This site on the competence/damage-inducible domain protein CinA from Mobiluncus poses a mixed chemical problem. Amides, hydroxyls and charged groups lie beside small nonpolar patches and glycine-rich loop backbone, so a binder must bury carbon without stranding polar atoms. The starting design, a 92-residue minibinder, meets it with two helices and their flanking loops.

Target sequence: MSEAVPVDDLATKALGKLTERGMSISCAESLTGGLLADAFVRIPGASQTFRGGVVTYTNEMKTAVLSVSSELLRTNTAYDPQVAQQMSTAVREMFHSDFALSTTGVAGPGPDEGVAPGKGFVSLTTPQGTEVQAIDQPGTRAEIRVAFVRAALELLVSYLG

Starting binder: MRPPFDRPSQLYDALGNPAGPEDQAEYRRLLAAYRRALRRLRRVYRRYERDIEAGRATGEEERELREALEEHDRAFREYADFYVAWLEAHRQ

Every structure and binding verdict here comes from computation, not experiment. Each mutant is built on and compared with the current lead, initially the starting design. Swaps always name binder residues.

## Mutant 1

Y34Q/Y79Q/R91N replaces two tyrosines and an arginine. Binder Tyr34 hydrogen-bonds to the backbone of target Asn76, binder Tyr79 to target Asn76, Asp80 and Gln82, and binder Arg91 forms a salt bridge with target Glu131. Note on this mutant: predicted binding drops sharply. No reliable pose emerges. Glutamine can hydrogen-bond, but probably lacks the reach and flat packing surface of the tyrosines.

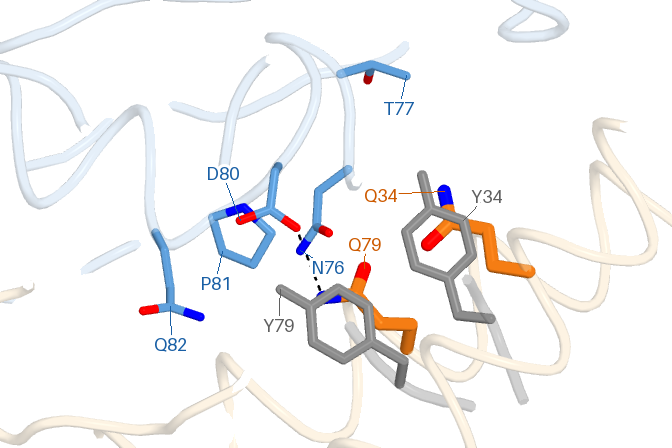
Y79Q and Y34Q near target Asn76, Asp80 and Gln82, with old side chains gray, new ones orange and target residues blue. In every panel, a dashed line is a polar contact in that particular model; the text counts only contacts that most of the models share.

## Mutant 2

In F5Y/L87I/R91F, the outgoing Phe5 rests on target Gln85 and Gln86, Leu87 on target Val132, and Arg91 on target Glu131. What this does to predicted binding is essentially nothing, and the lead stands. Tyr5 keeps target Gln86, Ile87 moves to target Glu131, and Phe91 packs and pairs backbones with target Thr130. The salt bridge appears replaceable.

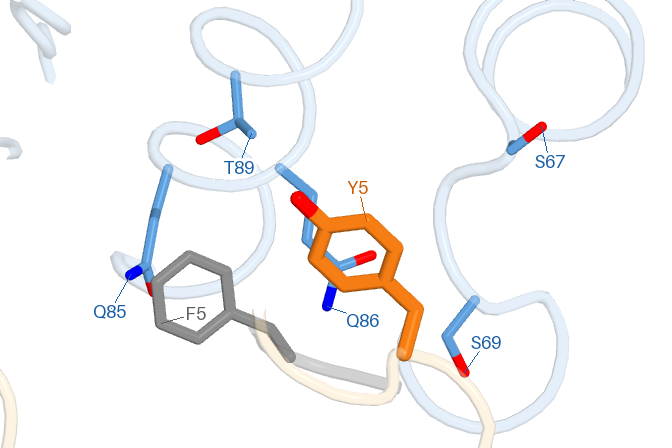
F5Y near target Gln85 and Gln86.

## Mutant 3

Y27N/Y34K/R91H alters the residues that bond to target Gln82, Asn76 and Glu131, respectively. Following these swaps, modelled binding is greatly reduced. Asn27 has no lasting partner, His91 bonds to target Glu131, and Lys34 keeps the backbone bond to target Asn76 without the packing. Binder Tyr79 also loses its bonds to target Asn76 and Asp80, suggesting that the tyrosines support a shared polar network.

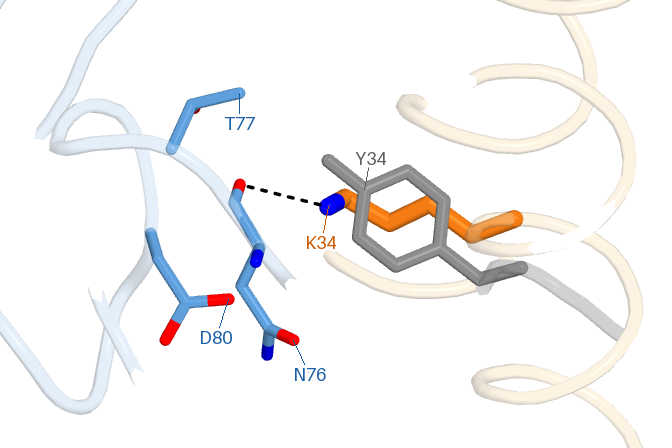
Y34K near target Asn76, Thr77 and Asp80.

## Mutant 4

L41K/R42E/A80G touches both helices. Leu41 grazes target Glu113 and Gly114, Arg42 bonds to target Glu113 and the Arg74 backbone, and Ala80 sits against target Pro81 and Phe121. Note on this trio: predicted binding falls steeply. The binder shifts, Lys41 and Glu42 bond to the backbone of target Gly114, and binder Tyr34 leaves target Asn76. Charge reversal near target Glu113 and the missing methyl at Gly80 are both plausible costs.

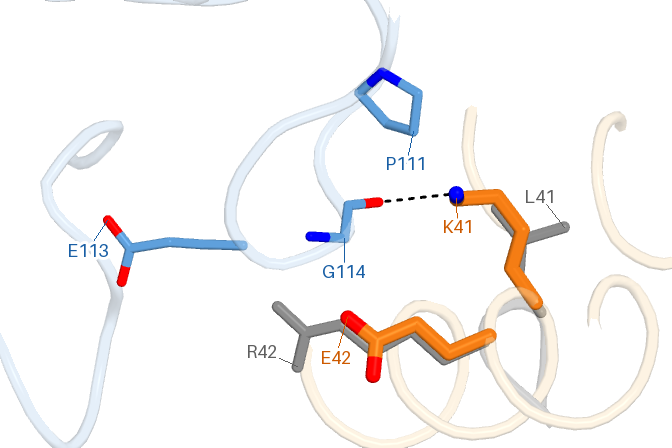
R42E and L41K near target Pro111, Glu113 and Gly114, with the old binder laid onto the new pose.

## Mutant 5

For A14L/L15H/R35T, Ala14 starts against target Gly129, Leu15 has no steady partner, and Arg35 hydrogen-bonds to target Thr75 and Asn76. What the mutant does to computed binding is reduce it. Leu14 adds target Thr130, but His15 and Thr35 hold nothing, and the shifted pose separates binder Tyr34 from target Asn76. Threonine is probably too short to stand in for arginine.

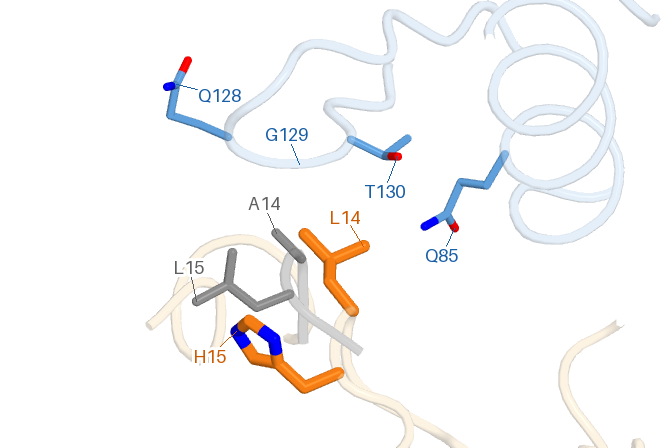
A14L and L15H near target Gln128, Gly129 and Thr130.

## Mutant 6

Y34S/L41G/R42D shortens three first-helix side chains: Tyr34 on target Asn76, Leu41 at the edge of target Gly114, and Arg42 paired with target Glu113. Following this change, expected binding is much weaker. The model cannot place the binder with confidence. Lost packing, a helix-loosening glycine and an acid near target Glu113 could each contribute.

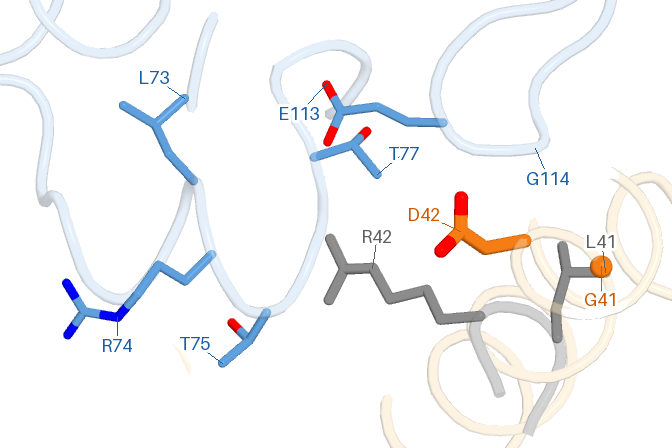
R42D and L41G near target Arg74, Glu113 and Gly114.

## Mutant 7

L31F/R35H/L87N replaces Leu31, which brushes target Asn76, Arg35, which bonds to target Thr75 and Asn76, and Leu87, which covers target Val132. Note on these swaps: predicted binding goes far down. The pose is uncertain. Histidine lacks arginine's reach, and asparagine likely suits the nonpolar valine less well than leucine does.

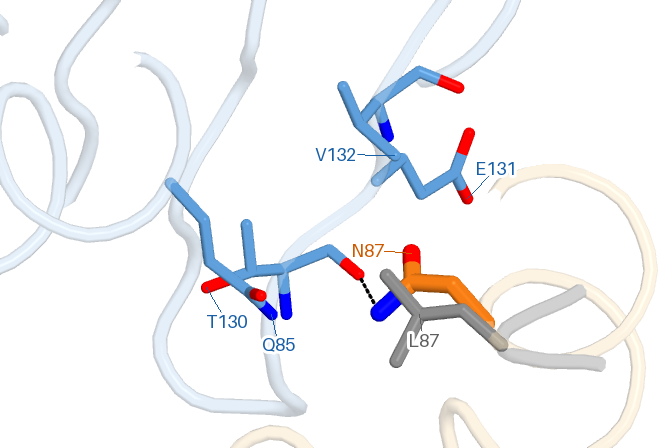
L87N near target Glu131 and Val132.

## Mutant 8

Y27R/R42H/A80T changes the partners of target Gln82, of target Glu113, and of target Pro81 and Phe121, in that order. What it does to modelled binding is cut it severely. No dependable complex results. Branched threonine may crowd the space that alanine fills, though the other swaps could matter as much.

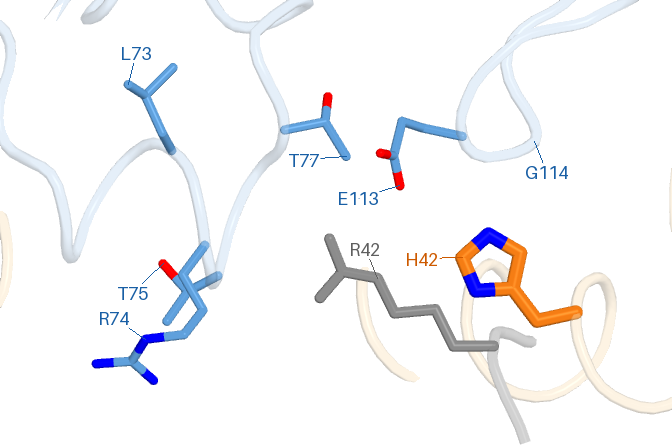
R42H near target Arg74 and Glu113.

## Mutant 9

In A14L/A80I/R91Q, the old alanines lie against target Gly129 and against target Pro81 and Phe121, while Arg91 pairs with target Glu131. Following these swaps, predicted binding is greatly diminished. Placement is again unreliable. Glycine, threonine and isoleucine at binder position 80 all accompany large losses, hinting at room for just a methyl group.

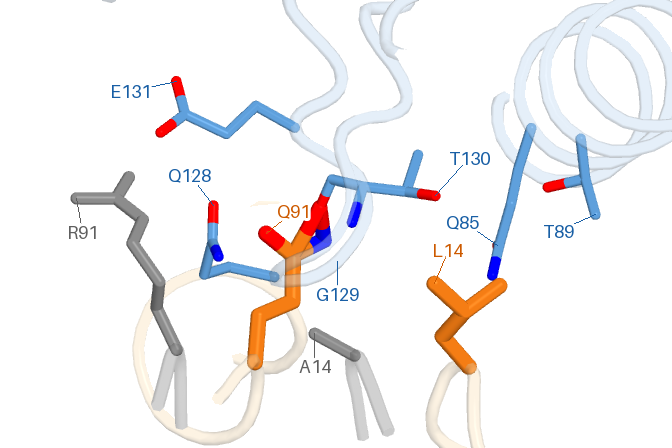
A14L and R91Q near target Gly129, Thr130 and Glu131.

## Mutant 10

L38N/D73G/R91N removes Leu38 from target Asn76 and Thr77, along with two salt bridges, Asp73 to target Lys119 and Arg91 to target Glu131. Note on this combination: predicted binding goes up, and it becomes the current lead. The binder repositions. Asn38 lies against target Gly114, Gly73 only skims target Lys119, and Asn91 bonds to the backbone of target Thr130. Binder Leu31 now packs on target Asn76, while binder Tyr34 and Arg35 find the backbones of target Tyr79 and Thr75.

Smaller side chains may let the helices settle more closely, and exposed salt bridges often contribute little. R91N also appears in mutant 1, so it is no guarantee of a gain.

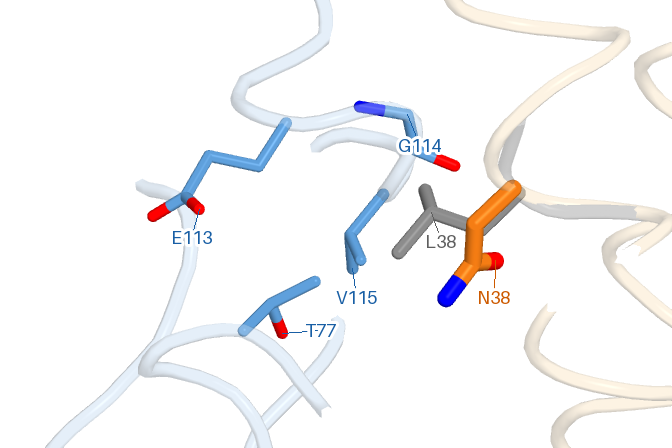
L38N near target Thr77, Glu113 and Gly114, with the old binder laid onto the new pose.

## Mutant 11

A14L/L41E/N91Y acts on the new pose, where Ala14 meets target Gly129, Leu41 packs on target Pro111 and Gly114, and Asn91 bonds to target Thr130. What this does to expected binding is reduce it heavily. No trustworthy pose is found. Glu41 would bring charge to a proline-glycine surface that probably prefers hydrocarbon.

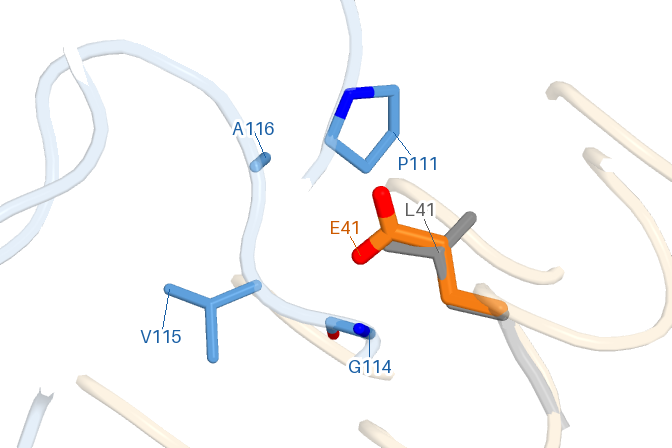
L41E near target Pro111 and Gly114, with the mutant laid onto the earlier design's pose.

## Mutant 12

L31P/Y45I/G73A replaces Leu31 on target Asn76, Tyr45 on target Pro111, and Gly73 beside target Lys119. Following this set, computed binding is far weaker. The binder's position is unresolved. Proline likely disrupts the first helix, and isoleucine offers no aromatic face to the target's proline ring.

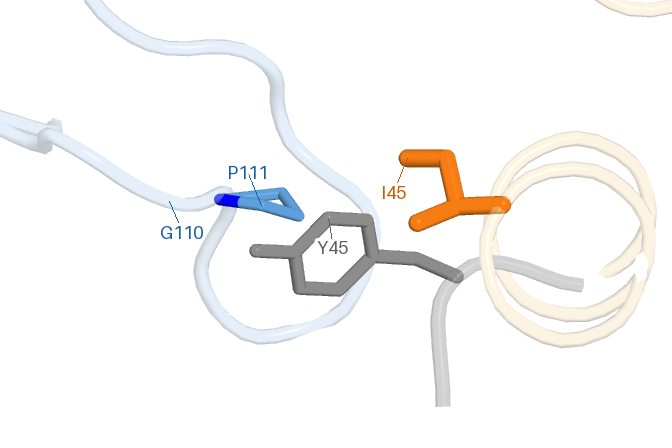
Y45I near target Gly110 and Pro111.

## Mutant 13

In P8N/Q10T/F76E, Pro8 begins on target Glu71 and Leu72, Gln10 grazes target Gln82, and Phe76 packs against target Lys119 and Phe121. Note on this mutant: predicted binding falls a long way. The pose shifts. Asn8 gains bonds to target Ser69 and Gln86, Thr10 has no partner, and Glu76 scarcely reaches target Phe121, forming no salt bridge with target Lys119. That lysine seems to serve better as a carbon surface than as a charge.

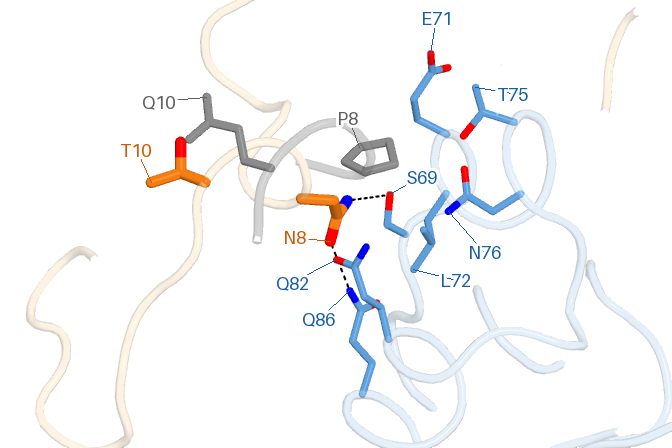
P8N and Q10T near target Ser69, Leu72, Gln82 and Gln86.

## Mutant 14

F5K/A57L/L69Y changes three lightly engaged residues. Phe5 now only brushes target Gln82 and Gln86, Ala57 has no steady contact, and Leu69 grazes target Ala116. What the mutant does to predicted binding is improve it, making it the current lead. Lys5 and Leu57 hold nothing on the target, while Tyr69 packs on target Ala116. The larger ring may extend the interface, although indirect effects of the other swaps cannot be excluded.

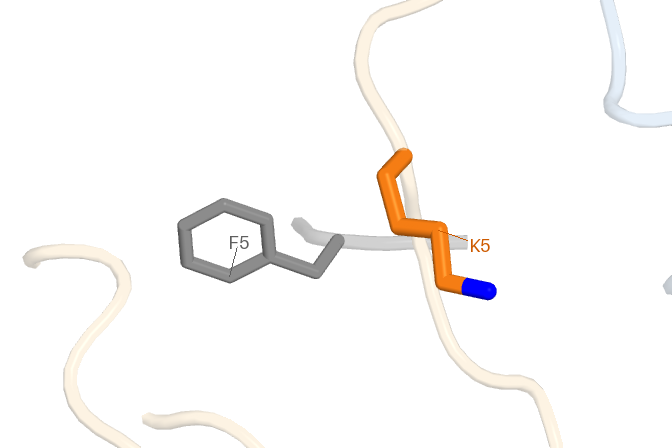
F5K, with the old binder laid onto the new pose and no target residue close enough to draw.

## Mutant 15

R35L/F76L/Y83L puts leucine at three sites. Arg35 bonds to target Thr75 and Asn76, Phe76 covers target Lys119 and Phe121, and Tyr83 lies along target Pro81 and Gln82 and bonds to target Gln85. Following these swaps, modelled binding is sharply reduced. Leu35 merely packs on target Asn76, Leu76 loses target Phe121, and Leu83 loses target Gln85. Generic hydrophobic bulk apparently cannot replace these rings and hydrogen bonds.

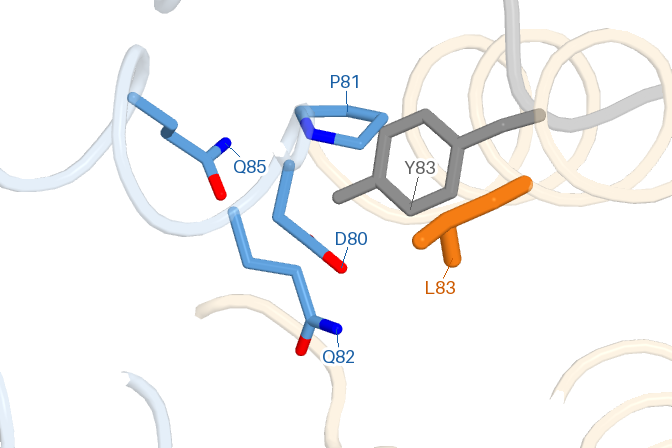
Y83L near target Pro81, Gln82 and Gln85.

## Mutant 16

M1I/R2M/H72I changes two terminal residues without steady contacts, plus His72, which bonds to the backbones of target Gly114 and Ala116 and packs on target Val115, Ala116 and Lys119. Note on this set: predicted binding goes down. The terminus stays unengaged, and Ile72 only skims the loop. The likely cause is that isoleucine's side chain cannot hydrogen-bond to exposed backbone.

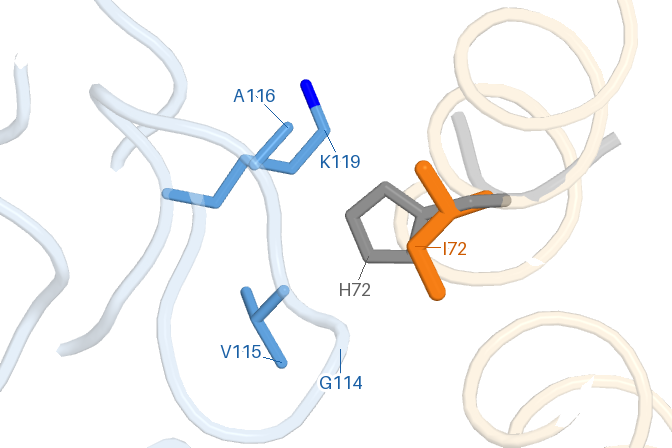
H72I near target Gly114, Val115, Ala116 and Lys119.

## Mutant 17

R42K/H72Q/V84A replaces Arg42, now only grazing target Gly114, His72 on the same target loop, and Val84 on target Val132 and Gln133. What this does to computed binding is next to nothing, so the lead stays. Lys42 remains marginal and Ala84 loses contact, while Gln72 packs on target Val115 and keeps the backbone bond to target Ala116. Read beside mutant 16, this suggests that binder position 72 needs a hydrogen-bonding group more than a ring.

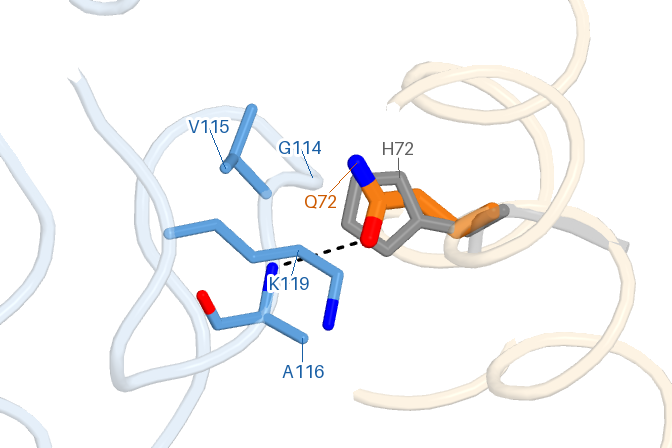
H72Q near target Gly114, Val115 and Ala116.

## Mutant 18

F76M/Y79F/Y83L alters three second-helix aromatics: Phe76 on target Lys119 and Phe121, Tyr79 on target Asp80 and Pro81, and Tyr83 on target Pro81, Gln82 and Gln85. Following these swaps, predicted binding is drastically reduced. No convincing pose remains. Losing two rings and both hydroxyls probably weakens packing and hydrogen bonding together.

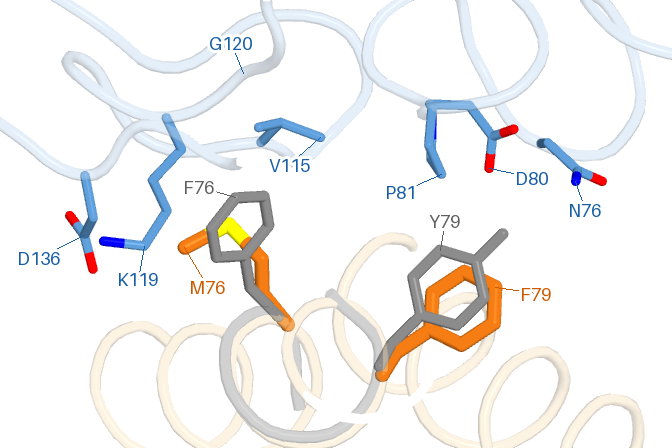
F76M and Y79F near target Asp80, Pro81 and Lys119, with the mutant laid onto the earlier design's pose.

## What the target wants

The best design is mutant 14, which carries L38N/D73G/R91N and F5K/A57L/L69Y. It has a confidently modelled interface and is predicted to bind far better than the start.

Final binder: MRPPKDRPSQLYDALGNPAGPEDQAEYRRLLAAYRRANRRLRRVYRRYERDIEAGRLTGEEERELREAYEEHGRAFREYADFYVAWLEAHNQ

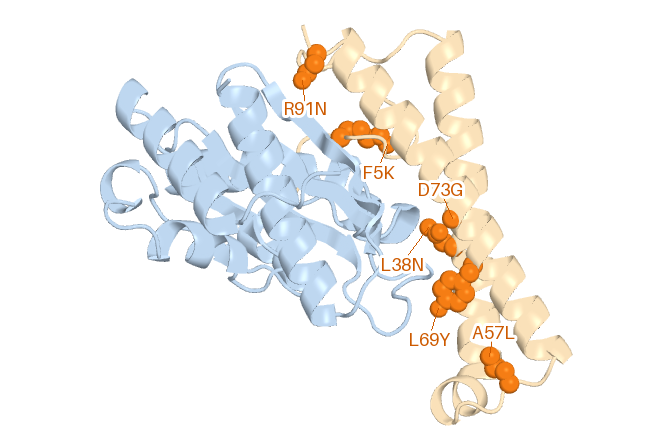
The final complex, with the target pale blue, the binder pale orange and side chains that differ from the start as orange spheres.

Because swaps come in threes, preferences at single positions remain inferences. On the second helix, the predictions favor Phe76 against target Lys119 and Phe121, and small Ala80 beside that target phenylalanine. Binder Tyr79 and Tyr83 supply rings for target Pro81 and hydrogen bonds to target Asp80 and Gln85. Binder position 87 suits an aliphatic side chain near target Val132.

On the first helix, they favor Tyr27, Tyr34 and Arg35 as long hydrogen-bonding side chains for target Gln82, the target Tyr79 backbone, and target Thr75 and Asn76. The target loop from Pro111 to Ala116 takes packing from binder Asn38, Leu41, Tyr45 and Tyr69, and backbone bonds from histidine or glutamine at binder position 72.

The starting salt bridges appear dispensable. The predictions argue against stripping the central aromatics, shortening binder Arg35, resizing binder Ala80, putting acids at binder positions 41, 42 or 76, or introducing proline into the first helix.